User: The target is a bacterial AMMECR1 domain-containing protein, or possibly one domain of it, and the binder is a 67-residue minibinder.

Target sequence: MKPAELARLTVEKYIKERQAPLAPSALIGIDVEKAGTFVSIKTNDGDLRGCIGTIFPTKSTVIEEIIHNAITAATEDPRFEEIQRQELNSLIYSVDILYPPEPVRSFDELDPKIYGIIVAAKSGRQALLLPDLEGIDTVEDQVGICKNKAGIPLNESIAIQRFKVERHPE

Starting binder: MKRAAAHIVRLPPDGNLRASVRRTFRLLARKSGDPEYREKMFERMLRLATRLRERGFRSVAIAEDLR

Structure prediction before any mutation:
């Protein structure tokens, strides 16, 4: 099955039965054993319904990571009530697979089309931007927008990591 | 193509979890003026963070969707 199909199966089974599904042996298009993942749940109208992720793998398999993050996105995203059974037919799922972030030494190692970034300040403020976002065409824009999302003042120094992502829409 | 920005909640094993959650909460809640919604979101974030720290997670990401 595809990663987004696993996310759907997981949420539907959990909401109906309060049980995680049996883990399939493999997923189509997934070659890594472990990864951080994001599970995104939207309504048919395109509105966000839940989106929870891990940057680094916390489970022994990427399949278990997706199952965990799908349940968390559906039931424990602090922005929303738990998904209700009557909503299940109106949801759209996607899964992002994150490759491990790597520190960068200069802006020359960044590319907003290819790499997402994580910015971190000494205060503990952090945020992440995925790669290939509409309207984010320069490294300066990517870094500035990410700092703004983290609430980091423009002139405060930061550490930057880069990462690749594989996107699996439904 | 729409892409997500994510806010990262740090889950320090021996640190002040409430302070870590409040930092991210202030960013996530910045557009809401409803005090009942804000209080509910904070308590949910703290409950989630507590549970995940107990399970050994070092962070969790809460992604907003760029439109």
């Amino acid at each position: 099955m595809k990663p987004a199909e696993l996310a759907r199966l997981t949420v539907e089974k959990y909401i109906k039965e309060r049980q995680a599904p049996l883990a399939p042996s493999a997923l189509i298009g997934i070659d890594v054993e472990k990864a951080g993942t994001f599970v995104s749940i939207k309504t048919n109208d395109g509105d966000l319904r839940g989106c929870i992720g891990t940057i680094f793998p916390t489970k022994s398999t990427v399949i278990e990571e997706i199952i965990h993050n799908a349940i968390t996105a559906a039931t424990e995203d602090p922005r929303f009530e738990e998904i209700q059974r009557q909503e299940l037919n109106s949801l759209i799922y996607s899964v992002d697979i994150l490759y491990p972030p790597e520190p960068v030494r200069s802006f020359d190692e960044l590319d907003p089309k290819i790499y997402g970034i994580i910015v971190a300040a000494k205060s503990g403020r952090q945020a992440l931007l995925l790669p290939d976002l509409e309207g984010i065409d320069t490294v300066e824009d990517q870094v500035g927008i990410c700092k703004n999302k983290a609430g980091i003042p423009l002139n405060e120094s930061i550490a930057i990591q880069r990462f690749k992502v594989e996107r699996h829409p439904e | 193509m729409k892409r997500a920005a994510a806010h990262i909640v740090r889950l320090p094993p021996d640190g002040n979890l409430r302070a870590s959650v409040r930092r991210t909460f202030r960013l996530l809640a910045r557009k809401s003026g409803d005090p009942e919604y804000r209080e509910k979101m904070f308590e949910r974030m703290l409950r989630l963070a507590t549970r995940l720290r107990e399970r050994g997670f070092r962070s969790v990401a809460i992604a907003e969707d760029l439109r």

What is the site like?

Model: It spans target strands carrying Phe38, Cys51 and Leu128, a loop around Pro78, and helices bearing His68 and Lys149. The binder meets it mainly with two strands and its second helix. All structures and binding effects here are computed, not measured. Each design is compared with the baseline, the best one so far.

User: What happens with glutamate in place of the binder's Arg22 and valine in place of Ala29?

Model: The design ranks worse. Both sit in the first helix and make no lasting contact with the target before or after, so the interface offers no explanation.

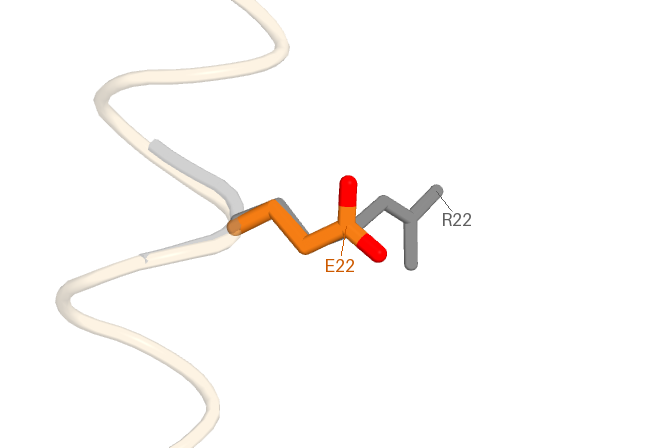
Glutamate in place of Arg22, with old side chains gray, new ones orange and target residues blue in these close-ups, though no target residue is near enough to appear here. These views use one predicted model apiece and draw its polar contacts as dashes; some don't hold up in repeat predictions, and the text doesn't count them.

User: And arginine in place of Met41, isoleucine in place of Phe57 and methionine in place of Ala61?

Model: This ranks far worse, with no reliable pose. In the baseline, helical Met41 rests on the target's Pro78, loop residue Phe57 on Thr54, Thr58 and His68, and strand residue Ala61 on Phe38. Charge against proline or crowding at the strand could be responsible, but the changes cannot be separated.

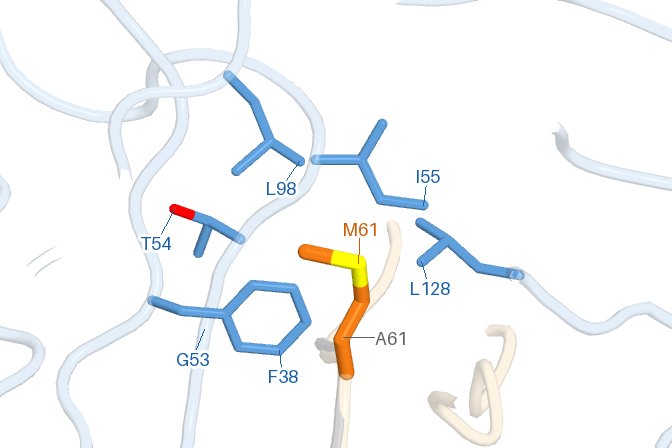
Methionine in place of Ala61, near the target's Phe38, Gly53 and Leu128.

User: How about glutamate in place of Arg55 and glycine in place of Ala61?

Model: The pair is predicted to boost binding and becomes the baseline. In the second helix, Arg55 only grazes the target's His68, whereas glutamate hydrogen-bonds to it. Gly61 gives up packing on Phe38 but keeps the backbone hydrogen bond to Gly53. The new bond to histidine is a plausible gain, though neither change is tested alone.

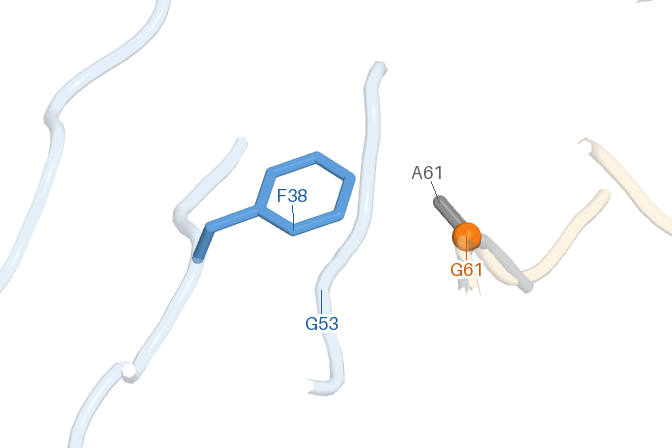
Glycine in place of Ala61, beside the target's Phe38 and Gly53.

User: Leucine in place of Arg30, glutamate in place of Arg44 and tyrosine in place of Leu52?

Model: These are expected to hurt badly, and no trustworthy pose emerges. Loop residue Arg30 and helical Leu52 hardly reach the target. Arg44, in the second helix, packs against its Pro78, bonds to the Phe80 backbone and forms a salt bridge with Glu81. Turning that attraction into repulsion is the likeliest culprit.

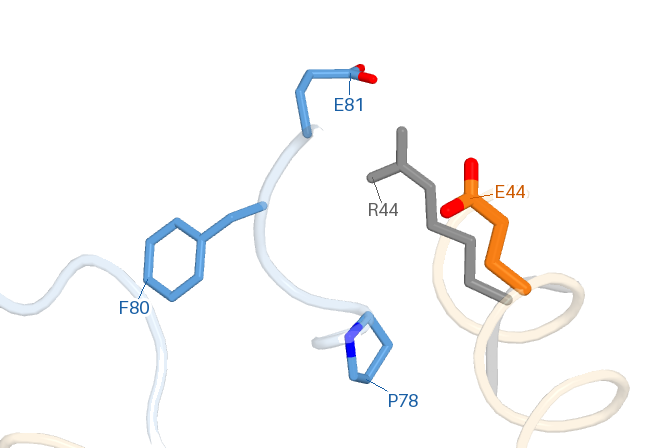
Glutamate in place of Arg44, overlaid on the baseline pose by the target's Pro78, Phe80 and Glu81.

User: What of phenylalanine in place of Arg58 and methionine in place of Arg67?

Model: The ranking is essentially unchanged, so the baseline stays. Both are loop positions: Arg67 just brushes the target's Lys149, while Arg58 and both replacements lack stable contacts.

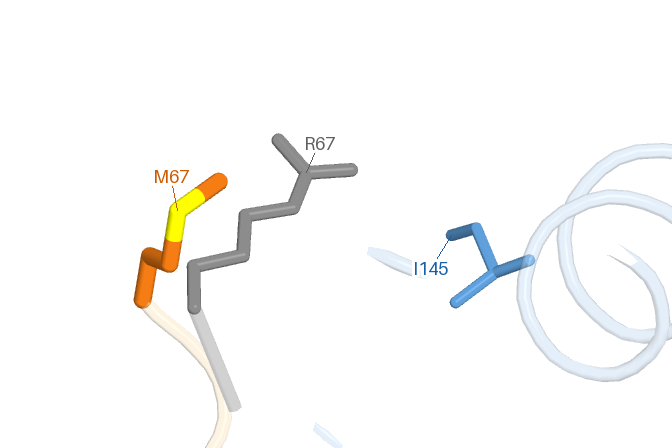
Methionine in place of Arg67, with the target's Ile145.

User: Lysine in place of Tyr37 and threonine in place of Ile62?

Model: Predicted binding is greatly diminished. Helical Tyr37 hydrogen-bonds to the backbone of the target's Arg79, and lysine does not. On the second strand, Ile62 covers Ile52, Pro78 and Arg79, but the smaller, more polar threonine reaches only Ile52. Both changes seem to loosen the hold on one target loop, and first-strand contacts with Leu130 and Lys149 also go.

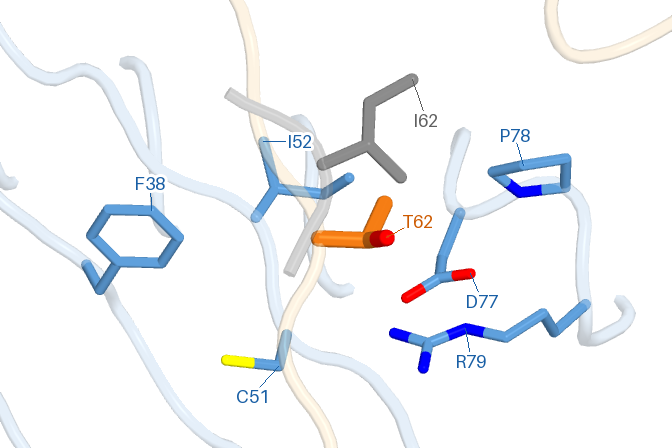
Threonine in place of Ile62, near the target's Ile52, Pro78 and Arg79.

User: How do tryptophan in place of Phe57 and methionine in place of Leu66 fare?

Model: They rank worse. Tryptophan keeps phenylalanine's contacts except the one with the target's Lys59, so the larger ring gains nothing. In the binder's tail, methionine leaves leucine's hydrophobic patch of Leu129, Leu133 and Ile136 for Phe38, Cys51 and Leu130. Either could contribute.

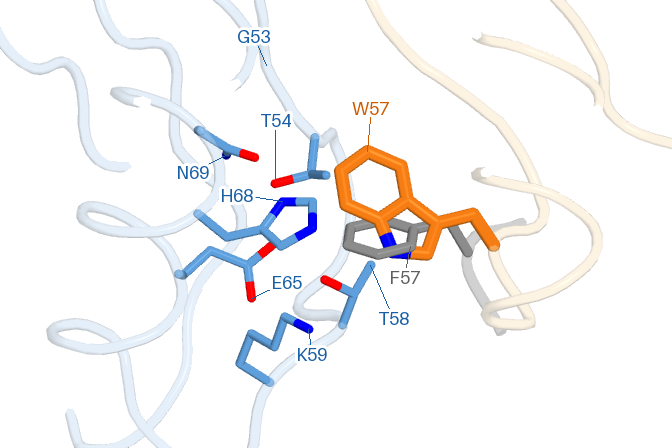
Tryptophan in place of Phe57, by the target's Thr54, Thr58, Lys59 and His68.

User: Phenylalanine in place of Leu48, with proline in place of Arg58?

Model: That is expected to hurt. Helical Leu48 touches the target's Glu76; phenylalanine adds Ile52, Thr72 and Pro78, while Pro58 skims Thr58. However, binder Arg44 loses its bond to Phe80, and Asp65 its salt bridge to Lys42. The ring may displace its neighbours, or proline may strain the loop.

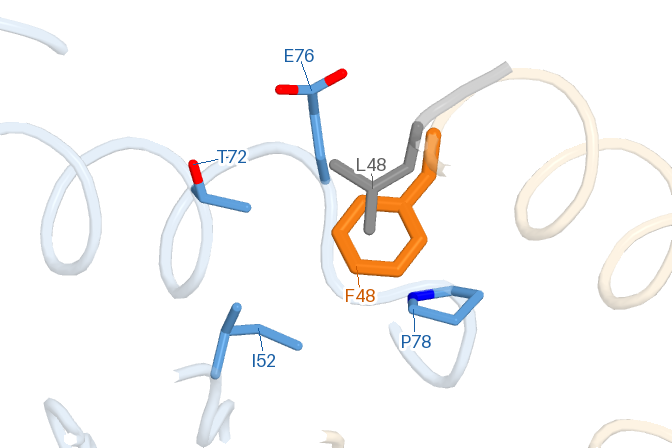
Phenylalanine in place of Leu48, among the target's Ile52, Thr72, Glu76 and Pro78.

User: Suppose we put serine in place of Glu55 and isoleucine in place of Phe57?

Model: It ranks about level, and neither change is kept. Serine drops the hydrogen bond to the target's His68, and isoleucine retains only Thr58 from the ring's contacts. Those interactions appear dispensable, unless the changes offset each other.

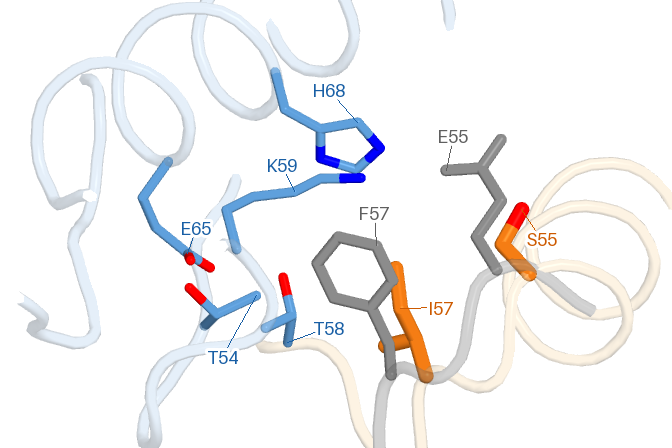
Serine in place of Glu55 and isoleucine in place of Phe57, near the target's Thr58, Lys59 and His68.

User: Glutamine in place of Ala63 and isoleucine in place of Leu66?

Model: The combination is predicted to diminish binding. On the second strand, glutamine preserves alanine's packing on the target's Phe38 and Cys51 and its backbone bonds to Cys51 and Arg79, adding nothing. Isoleucine loses leucine's hydrophobic patch, so shape may matter there. Binder Ala4 also loses its backbone bond to Leu130.

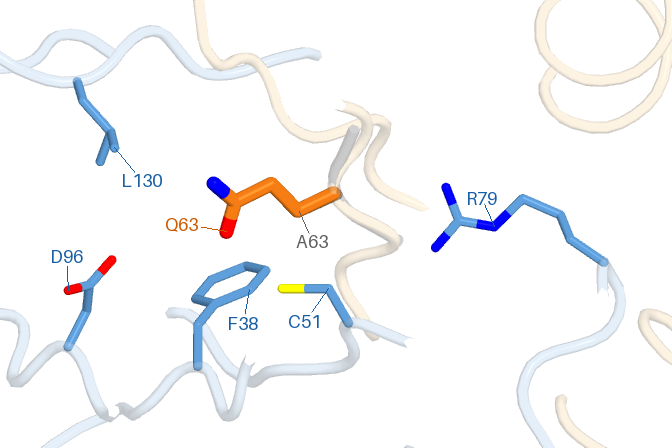
Glutamine in place of Ala63, beside the target's Phe38, Cys51 and Arg79.

User: What about proline in place of Ala4 and asparagine in place of Ala63?

Model: This design ranks worse, and its pose shifts. Asparagine keeps alanine's contacts. Proline, in the first strand, lacks an amide hydrogen, which probably explains the lost backbone bond to the target's Leu130. It scarcely meets Leu133, and binder Ala6 comes away from Leu128.

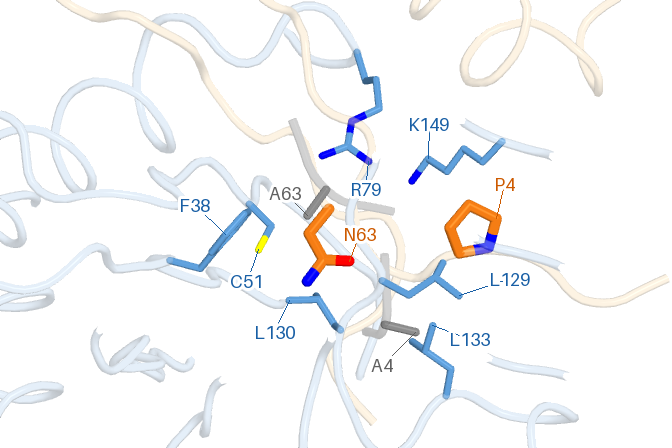
Proline in place of Ala4 and asparagine in place of Ala63, with the target's Phe38, Cys51, Leu130 and Leu133.

User: Asparagine in place of Arg3 and alanine in place of Gly61?

Model: Predicted binding holds about steady, leaving the baseline as it is. There, loop residue Arg3 contacts the target's Ser40 and Cys51 and forms a salt bridge with Asp96; asparagine finds no stable partner here. Alanine regains Phe38 and keeps the Gly53 bond. Loss and gain may cancel.

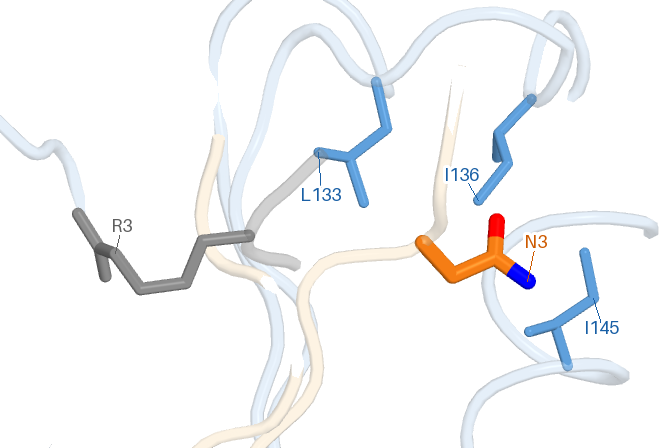
Asparagine in place of Arg3, with the earlier binder overlaid on the new pose near the target's Leu133, Ile136 and Ile145.

User: Methionine in place of Leu48, glutamate in place of Arg58 and threonine in place of Val60?

Model: Together they are expected to hurt. Methionine adds the target's Thr72 and Pro78 to leucine's Glu76 contact, and Glu58 stays free. On the second strand, threonine hydrogen-bonds to the Gly53 backbone, which valine only grazes. These added contacts do not explain the decline.

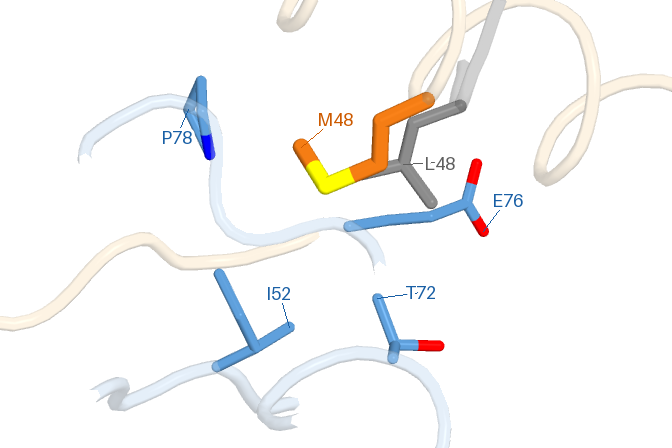
Methionine in place of Leu48, near the target's Thr72, Glu76 and Pro78.

User: And asparagine in place of Arg3 together with isoleucine in place of Phe57?

Model: This ranks better and is the new baseline. Asparagine gives up the salt bridge to the target's Asp96 but this time retains the Ser40 hydrogen bond and Cys51 packing. Isoleucine touches only Thr58, and binder Glu55 gains a salt bridge to Lys59, perhaps using room the ring vacates. Each change also appears in a neutral pair, so context seems to matter.

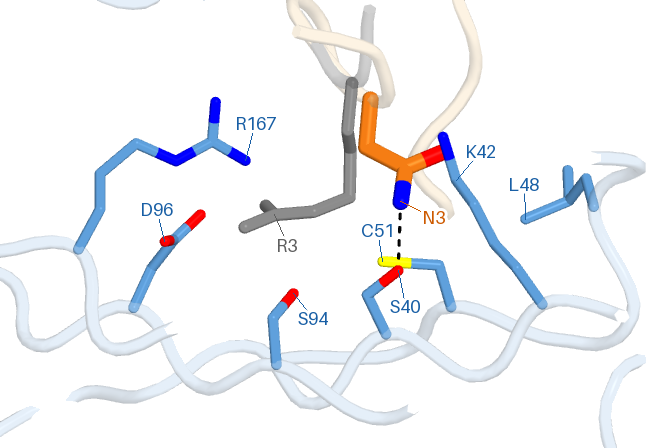
Asparagine in place of Arg3, with the target's Ser40, Cys51 and Asp96.

User: Isoleucine in place of Lys2, tyrosine in place of Ala4 and proline in place of Asp65?

Model: These are predicted to boost binding, and all carry forward. Loop residue Lys2 hovers by the target's like-charged Lys42 and Arg167; isoleucine packs against Ser40 and Lys42, its backbone bonding to Arg167. Tyrosine trades alanine's Leu130 backbone bond and Leu133 contact for packing on Phe38, Cys51, Asp96 and Leu130, plus a hydrogen bond to Asp96. A ring with a polar tip plausibly suits that mixed surface. On the second strand, Pro65 exchanges a backbone bond to Lys149 for contact with the target's Leu48, while binder Asn3 moves to Leu133. No single change can take the credit.

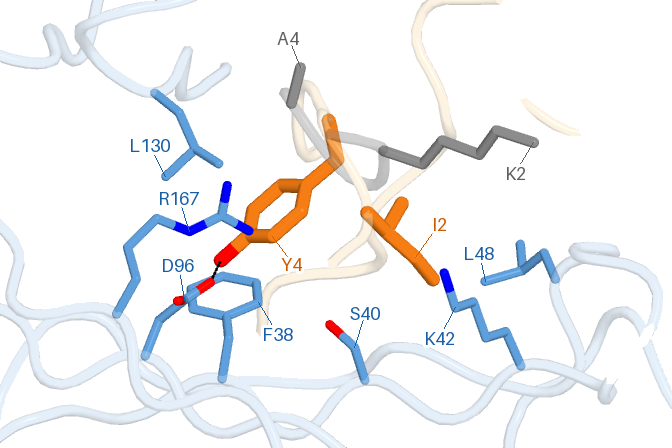
Isoleucine in place of Lys2 and tyrosine in place of Ala4, by the target's Phe38, Ser40, Lys42, Asp96 and Leu130.

User: Threonine in place of Ala63 and lysine in place of Glu64?

Model: The result ranks far worse. Threonine keeps alanine's contacts and adds a hydrogen bond to the target's Cys51 backbone, but binder Tyr4 loses Cys51, perhaps through crowding. Next along the strand, lysine removes Glu64's salt bridge with Lys149 and only brushes Arg79. A positive charge probably suits neither neighbour.

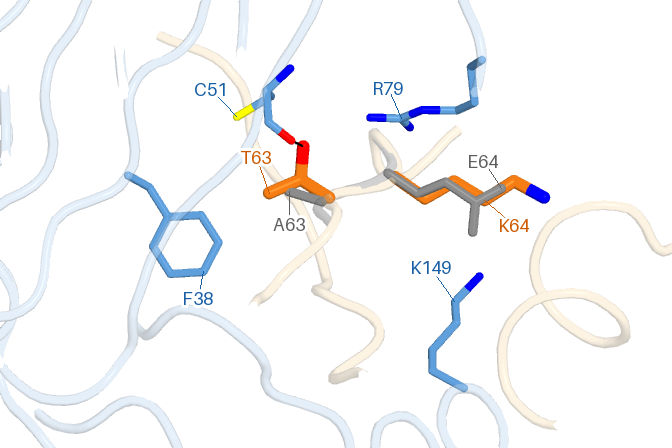
Threonine in place of Ala63 and lysine in place of Glu64, near the target's Phe38, Cys51, Arg79 and Lys149.

User: Which design is best overall?

Model: The one with Ile2, Asn3, Tyr4, Glu55, Ile57, Gly61 and Pro65. It ranks far better than the start, with a confidently predicted interface.

Final binder: MINYAAHIVRLPPDGNLRASVRRTFRLLARKSGDPEYREKMFERMLRLATRLREEGIRSVGIAEPLR

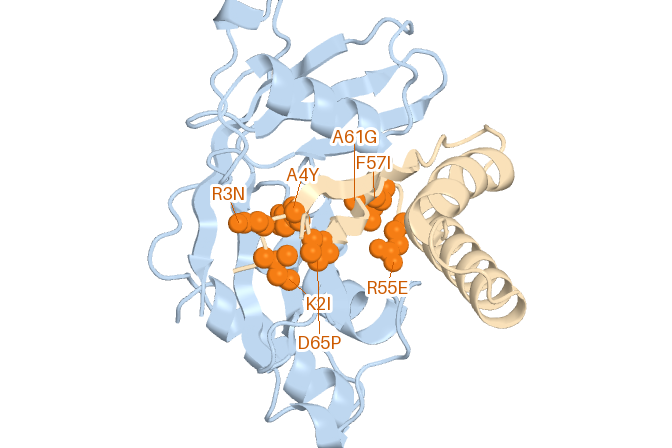
The final complex, with the target pale blue, the binder pale orange and side chains that differ from the start as orange spheres.

User: So what does this target want from a binder?

Model: The predictions favor backbone pairing by both binder strands: Ala6 and Ile8 with the target's Leu128 and Gln126, and Gly61 and Ala63 with its Gly53 and Cys51. They favor small side chains at binder positions 61 and 63, tyrosine at 4 reaching the target's Phe38 and Asp96, and hydrophobic residues at 2 and 66, the latter preferably leucine. The target's Pro78 loop is held by nonpolar Met41 and Ile62, with hydrogen bonds from Tyr37 and Arg44. Charges are best matched, with binder Arg44 facing Glu81, Glu64 facing Lys149 and Glu55 facing Lys59.

Since the changes come in groups, the cautions are inferences: avoid reversing the charge at 44 or 64, proline at 4, a polar replacement at 62, and extra bulk at 48, 57 or 63.